Editing a nanobody against SpoIIID

The target is the bacterial sporulation transcriptional regulator SpoIIID: MQDYIEQRVVEIGKYILATRATVRQVARFFGVSKSTVHKDVTDRLPRINQKMAKEVKKVLEHNKAERHLRGGEATRQKFLRLRQKST

The starting nanobody, numbered sequentially along its chain: QVQLVESGGGLVQAGGSLRLSCAASGRTSILYGIGWFRQAQGKEREFVATITVIIGMKYYTNSVKGRFTISRDDATNTVYLQMNSLKPEDTAIYYCAARRPGRYSPANDQEGYDYWGQGTQVTVSS

The predicted pose of the binder on its target:
Amino acid sequence: MQDYIEQRVVEIGKYILATRATVRQVARFFGVSKSTVHKDVTDRLPRINQKMAKEVKKVLEHNKAERHLRGGEATRQKFLRLRQKST
Amino acid sequence: QVQLVESGGGLVQAGGSLRLSCAASGRTSILYGIGWFRQAQGKEREFVATITVIIGMKYYTNSVKGRFTISRDDATNTVYLQMNSLKPEDTAIYYCAARRPGRYSPANDQEGYDYWGQGTQVTVSS
Repeated sequence: MQDYIEQRVVEIGKYILATRATVRQVARFFGVSKSTVHKDVTDRLPRINQKMAKEVKKVLEHNKAERHLRGGEATRQKFLRLRQKST
Repeated sequence: QVQLVESGGGLVQAGGSLRLSCAASGRTSILYGIGWFRQAQGKEREFVATITVIIGMKYYTNSVKGRFTISRDDATNTVYLQMNSLKPEDTAIYYCAARRPGRYSPANDQEGYDYWGQGTQVTVSS
């Protein structure tokens, strides 16, 4: 039954590439834990398909960077609102 | 609610070909995979082939690899099973089945399929 785990790992990897989904979104979609998703793409996927694992890692790192940017944008919007109130 | 309607079954001589169709209707946006199972008289229903919707992965049981091809037309929500080099042992009722996301299961596990068609008979004469 290594085929079952391998099928899941590859499907998760391809899903991330096709949709740009976060680990949380993947976990919800497939009905597995976030730790399972993380282990699948960081530990198992490289042993099955190293090229795919590298591409998935890029997507996940981009998603992480986007959260930082989005957080910075939210802070900037809050600052802009405060300046508008000081007429 | 998803409805699946099979078509394309019939009688064919050994070595021949048939193309089965599975038209999906209703809330098809909730589907993750659509595939085919078959049941010969006196036997348990067995997995044949499946295709995942978003990522396009295809899985086949070993006895049909190289002879059967599953494909999907996104515009019509129709999945096809092209069956070539047919053998008498391929004789069965072929069922279209579909599965949702939200609980991962093996592609060949019929318990993971939530929706089923009524079946279409394929008979391969020797």

All structures and binding changes here are computed predictions, not laboratory measurements.

The first step puts tryptophan in place of Pro106 in the binder's CDR3 loop, and the complex is predicted to show severely impaired binding. Proline packs against the target's Tyr4, whereas the variant has no reliable placement on the target. The large, rigid indole may be hard to fit here. The starting design remains the baseline.

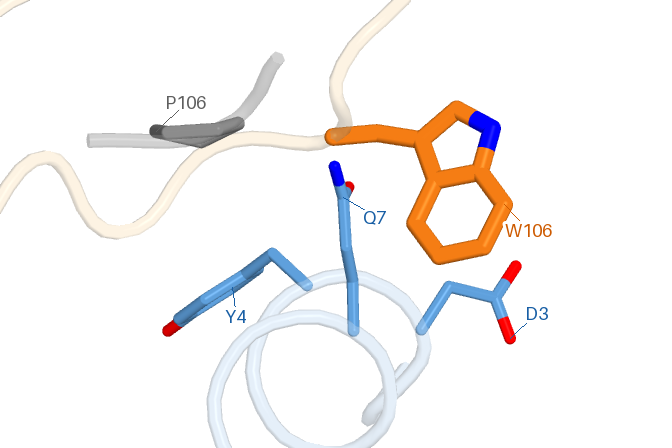
Tryptophan (orange) in place of Pro106 (gray), with the target's Asp3, Tyr4 and Gln7 in blue. Dashes in these pictures mark polar contacts in a single prediction; a bond that most other predictions lack is treated as absent in the text.

Next come glycine in place of Tyr32 in CDR1 and tyrosine in place of Arg99 in CDR3. Predicted engagement of the target wanes sharply, and no convincing arrangement emerges. The binder's Tyr32 hydrogen-bonds to the target's Glu11 and packs on Glu11, Phe29 and Phe30, work that glycine has no side chain to do. Arg99 only grazes Glu11, but either edit could be responsible. Both are dropped.

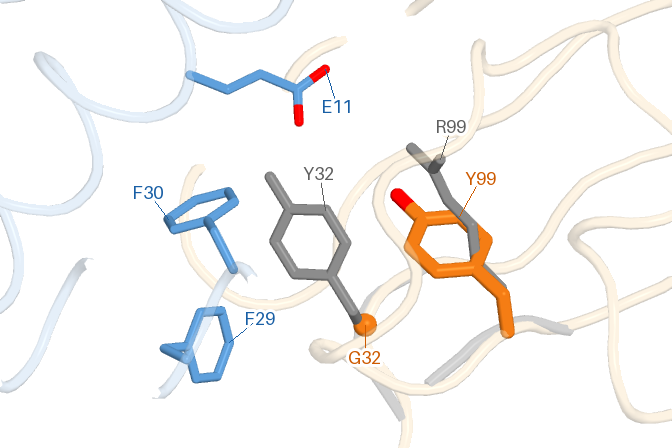
Glycine in place of Tyr32 and tyrosine in place of Arg99, overlaid on the earlier pose near the target's Glu11, Phe29 and Phe30.

When leucine in place of Tyr104 and arginine in place of Pro106 are modeled together in CDR3, the complex is greatly destabilized and its geometry becomes uncertain. The binder's Tyr104 lies against the target's Tyr4, Arg8, Glu11 and Phe30, hydrogen-bonding to Glu11 and the Arg8 backbone, while its own backbone bonds to that of Phe30. Leucine lacks both ring and hydroxyl, a plausible cause, though the arginine may contribute. The baseline stands.

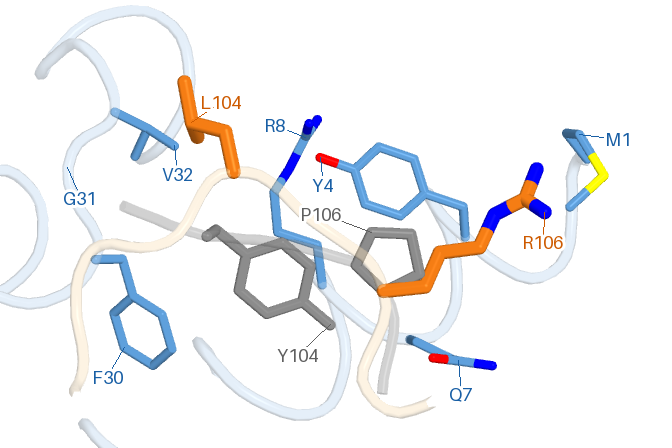
Leucine in place of Tyr104 and arginine in place of Pro106, overlaid on the earlier pose near the target's Tyr4, Gln7, Arg8 and Phe30.

With leucine in place of Pro106, the complex shows improved predicted binding. Leucine packs on the target's Tyr4 just as proline does, and the new contacts appear next door. The binder's Tyr104 now packs on and hydrogen-bonds to the target's Gln7, and the backbone of its Ser105 bonds to Gln7 too. Removing proline's backbone constraint may let the loop settle closer, provided the replacement fits better than tryptophan. This becomes the baseline.

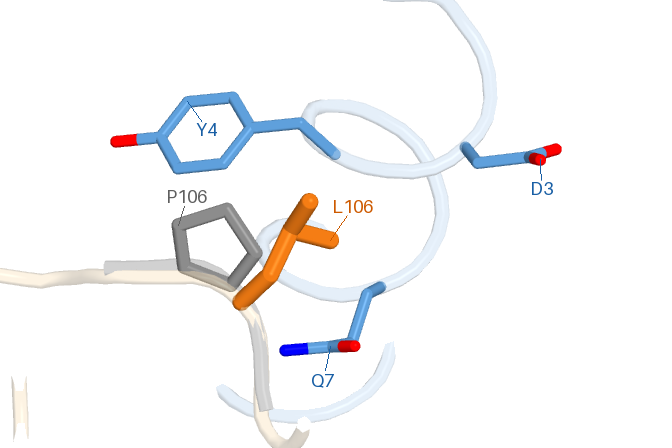
Leucine in place of Pro106, beside the target's Asp3, Tyr4 and Gln7.

For the variant with glutamine in place of Arg99, computed engagement falls steeply, leaving no dependable bound structure. The binder's arginine makes only marginal contact with the target's Glu11, so contacts do not explain this. Its positive charge may help near that glutamate, or it may support the shape of CDR3. Arg99 stays.

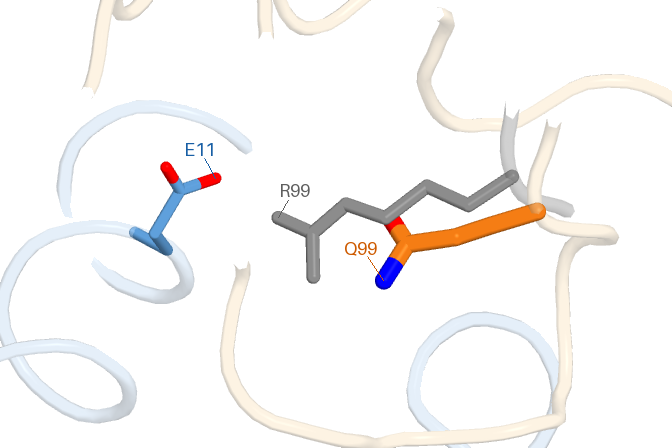
Glutamine in place of Arg99, with the target's Glu11.

When histidine in place of Tyr104 is modeled, the complex is destabilized. In the baseline, this tyrosine reaches the target's Tyr4, Gln7, Arg8, Glu11 and Phe30. Histidine packs on and hydrogen-bonds to Tyr4 and finds the backbone of the target's Gly31, but gives up the rest, including the bonds to Gln7 and Glu11. A shorter polar ring apparently cannot span the same site, and the tyrosine is kept.

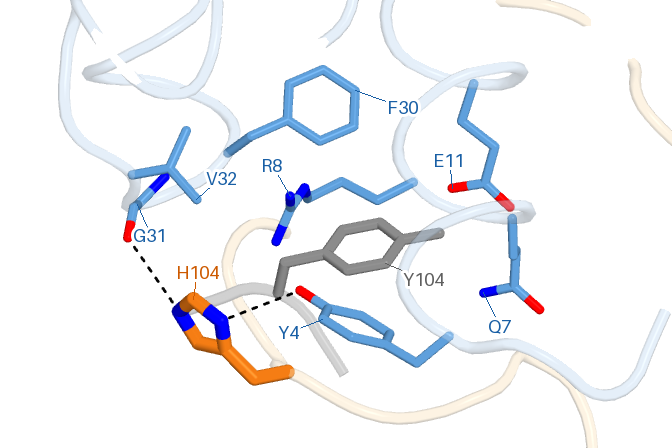
Histidine in place of Tyr104, among the target's Tyr4, Gln7, Arg8, Glu11, Phe30 and Gly31.

Following a step with leucine in place of Val53 in CDR2 and arginine in place of Pro101 in CDR3, predicted binding improves. Neither valine nor leucine touches the target consistently, and arginine packs on the target's Phe29 as proline does. Arginine's long side chain can lie well against an aromatic ring, but the contacts offer no clear explanation, and neither edit can be credited alone. Both enter the baseline.

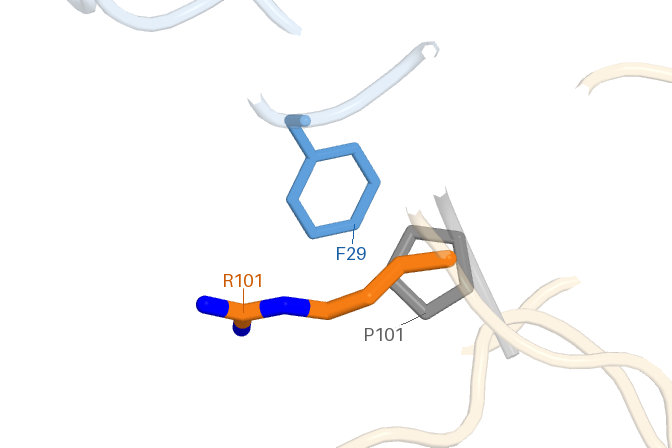
Arginine in place of Pro101, next to the target's Phe29.

The next variant has arginine in place of Thr52 in CDR2 and glutamine in place of Leu106, and its engagement of the target is predicted to intensify. Threonine hardly reaches the target's Glu11, while the longer, positive arginine packs against it and forms a salt bridge. Glutamine keeps the packing on the target's Tyr4, adds packing on Gln7 and hydrogen-bonds to the Gln2 backbone.

In exchange, the binder's Tyr32 stops packing on Glu11 and its Tyr104 loses hydrogen bonding to Gln7. The new contacts seem to outweigh those losses, though the share of each edit is unknown. Both are carried forward.

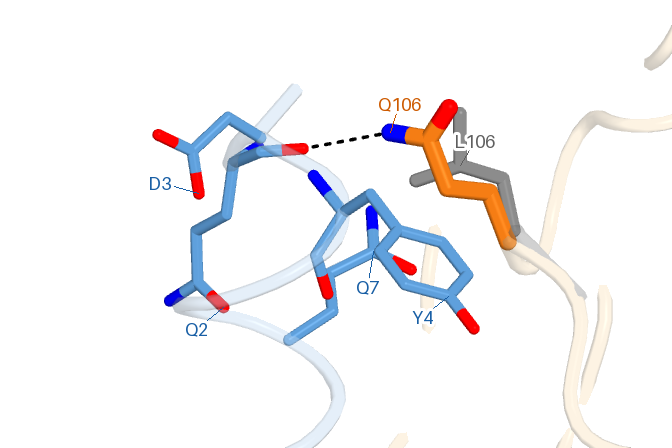
Glutamine in place of Leu106, with the target's Gln2, Asp3, Tyr4 and Gln7.

When leucine in place of Ile55 is modeled in CDR2, the complex becomes less stable. Both isomers pack on the target's Glu11, Lys14 and Tyr15, but farther away the binder's Tyr104 and Gln106 lose their packing on the target's Gln7. Moving the side chain's branch point may alter how the whole nanobody sits, which suggests that shape matters here as well as hydrophobicity. The baseline keeps isoleucine.

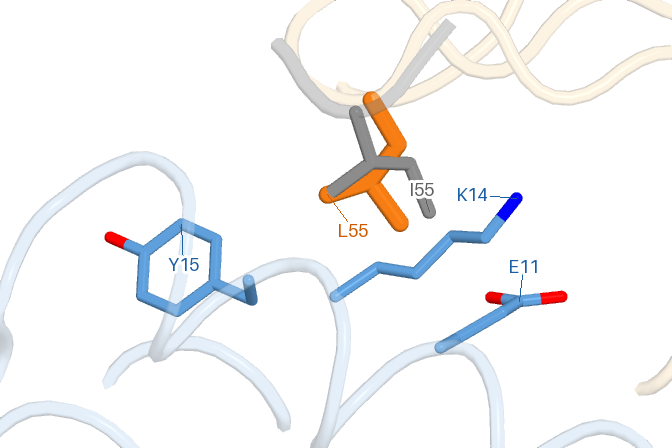
Leucine in place of Ile55, against the target's Glu11, Lys14 and Tyr15.

With lysine in place of Tyr59 in CDR2, predicted binding is badly impaired, and the nanobody cannot be placed with confidence. The tyrosine packs on the target's Met1, Gln7 and Glu11 and hydrogen-bonds to Glu11. Lysine could in principle pair with that glutamate, but a flexible chain probably cannot replace the flat ring and the hydroxyl it holds in position. The edit is discarded.

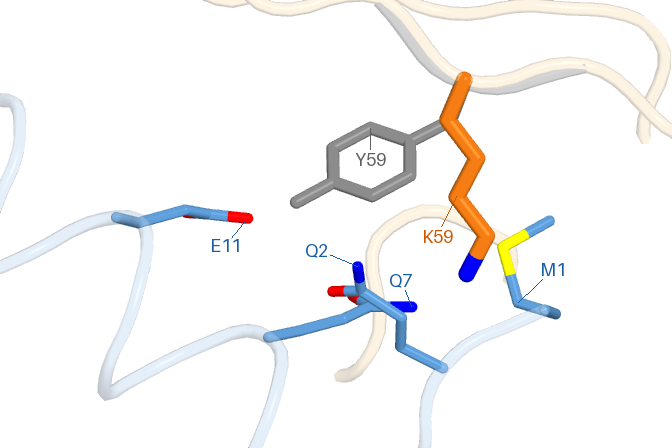
Lysine in place of Tyr59, overlaid on the earlier pose near the target's Met1, Gln7 and Glu11.

For the variant with aspartate in place of Tyr32 and serine in place of Arg103 in CDR3, modeled engagement weakens greatly. Aspartate still touches the target's Phe29 but loses Phe30 and the hydrogen bond to Glu11, whose negative charge may repel it. Arginine brushes the target's Phe29, Phe30 and Gly31, and serine brushes only Phe29. The nanobody also shifts, and its Tyr104 and Gln106 stop packing on the target's Gln7. Neither edit is kept.

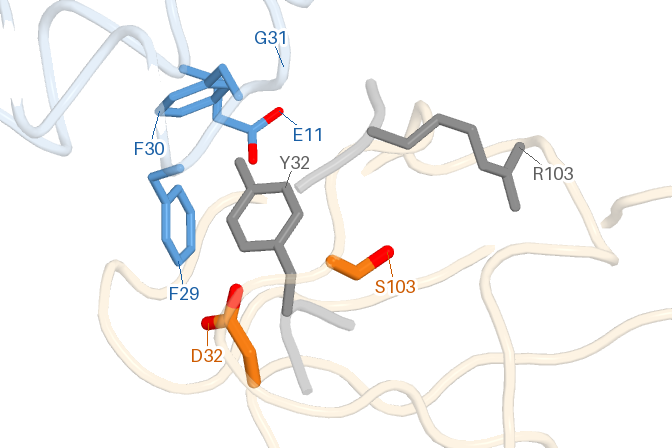
Aspartate in place of Tyr32 and serine in place of Arg103, near the target's Glu11, Phe29, Phe30 and Gly31.

When phenylalanine in place of Gly102 and histidine in place of Arg103 are modeled in CDR3, the complex is strongly destabilized, with no trustworthy fit. The binder's Gly102 makes a backbone-to-backbone hydrogen bond with the target's Phe29. Such a close approach may need glycine's small size or unusual backbone freedom, although the histidine's effect cannot be separated out. The baseline is unchanged.

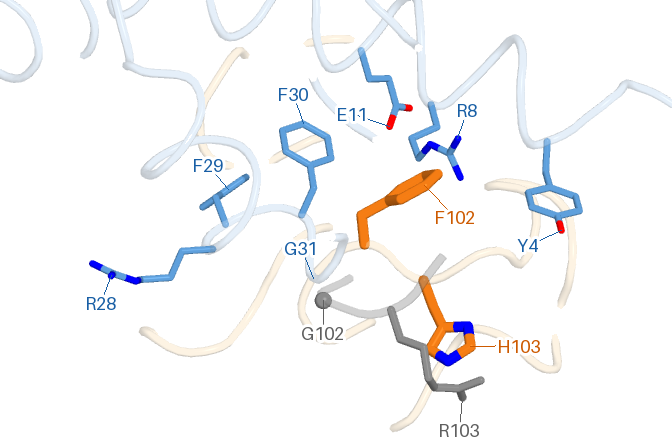
Phenylalanine in place of Gly102 and histidine in place of Arg103, near the target's Arg28, Phe29, Phe30 and Gly31.

Following aspartate in place of Ile55 and serine in place of Gly102, the complex shows much poorer predicted binding and no well-defined structure. Aspartate puts a negative charge where isoleucine packs on the target's Glu11, Lys14 and Tyr15, and serine may disturb glycine's backbone bond to the target's Phe29. Either could account for the loss, and both are set aside.

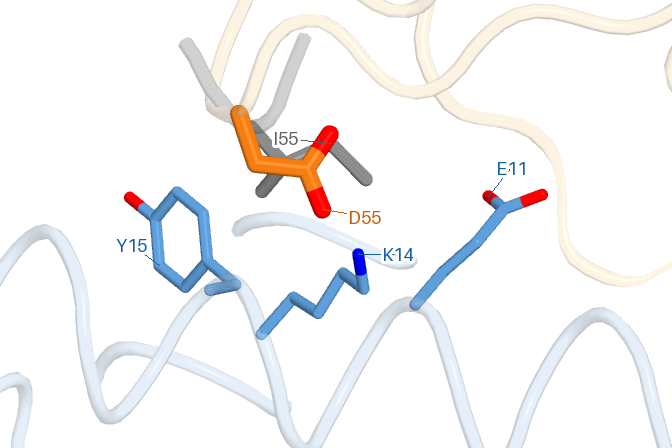
Aspartate in place of Ile55, overlaid on the earlier pose by the target's Glu11, Lys14 and Tyr15.

Engagement by the variant with arginine in place of Tyr59 is predicted to fall away sharply, and its position on the target is unresolved. As with lysine, a positive charge does not make up for tyrosine's packing on the target's Met1, Gln7 and Glu11 and its bond to Glu11. Being near that glutamate seems insufficient reason to add a cation. Tyr59 stays.

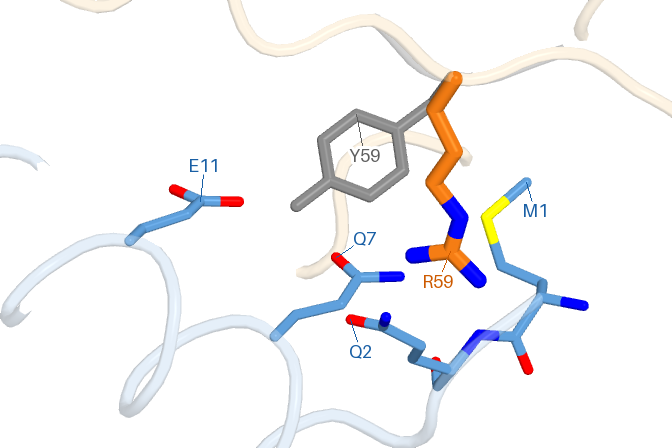
Arginine in place of Tyr59, overlaid on the earlier pose near the target's Met1, Gln7 and Glu11.

When leucine in place of Tyr32 is modeled, the complex loses a great deal of stability. Leucine packs on the target's Phe29 but misses Phe30 and cannot hydrogen-bond to Glu11, and the binder's Tyr104 loses its packing on the target's Gln7. This lone edit shows that the tyrosine itself matters to the prediction, probably for its reach and hydroxyl. The baseline retains it.

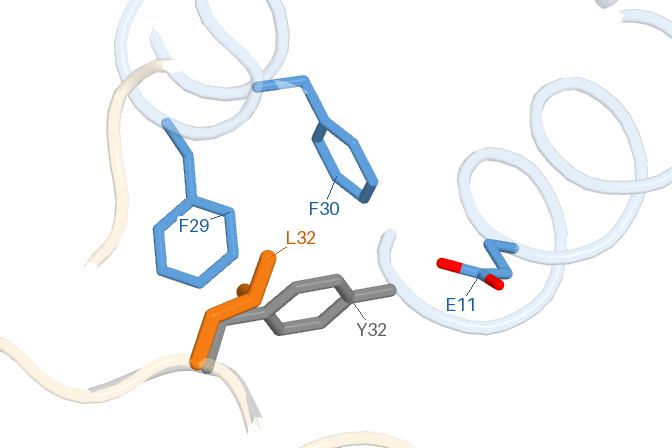
Leucine in place of Tyr32, with the target's Glu11, Phe29 and Phe30.

With arginine in place of Ile55, predicted binding is heavily impaired, and no credible complex forms. Isoleucine's compact packing on the target's Glu11, Lys14 and Tyr15 gives way to a long, charged side chain that Lys14 may repel. Together with the leucine result, this suggests a site that is particular about shape. The edit is not adopted.

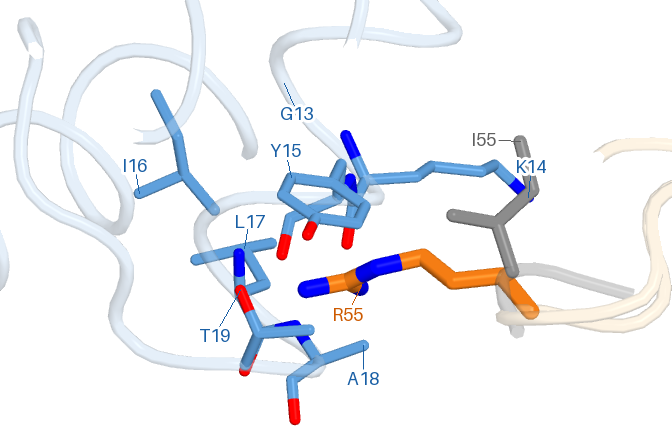
Arginine in place of Ile55, overlaid on the earlier pose near the target's Lys14, Tyr15 and Ala18.

The best design overall has arginine in place of Thr52, leucine in place of Val53, arginine in place of Pro101 and glutamine in place of Pro106. It is predicted to bind far better than the start, with a confidently modeled interface: QVQLVESGGGLVQAGGSLRLSCAASGRTSILYGIGWFRQAQGKEREFVATIRLIIGMKYYTNSVKGRFTISRDDATNTVYLQMNSLKPEDTAIYYCAARRRGRYSQANDQEGYDYWGQGTQVTVSS

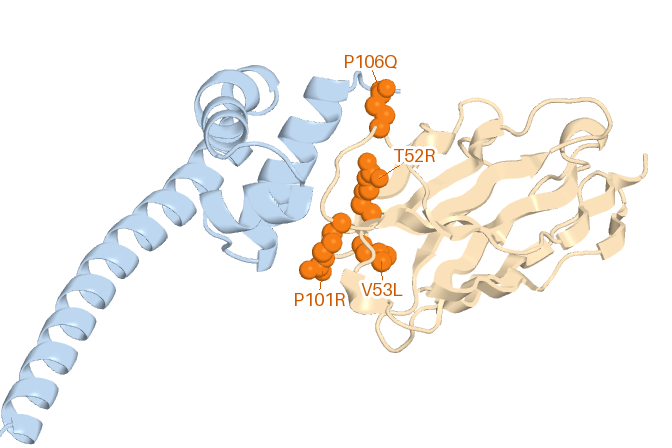
The whole final complex, with the target pale blue, the binder pale orange and the side chains that differ from the start as orange spheres.

On this target, the predictions favor surrounding the helical residue Glu11 with hydrogen bonds from the binder's Tyr32, Tyr59 and Tyr104 and a salt bridge from Arg52. Those tyrosines also supply broad packing, and no replacement tried matches them. The binder's Ile54, Ile55 and Met57 cover the patch around the target's Val10, Lys14 and Tyr15 with hydrophobic side chains, and isoleucine is preferred at 55.

At the target's Phe29 and Phe30, the favored arrangement has the binder's Arg101 packing on Phe29 and backbone bonds from Gly102 and Tyr104. Near the target's Tyr4 and Gln7, a flexible, medium-sized side chain such as leucine or glutamine suits binder position 106. The predictions argue against tryptophan there, against charge at 55 or 59, and against giving up Arg99 despite its slight contact. Gly102 is also safest left alone, although it is only ever changed alongside another edit.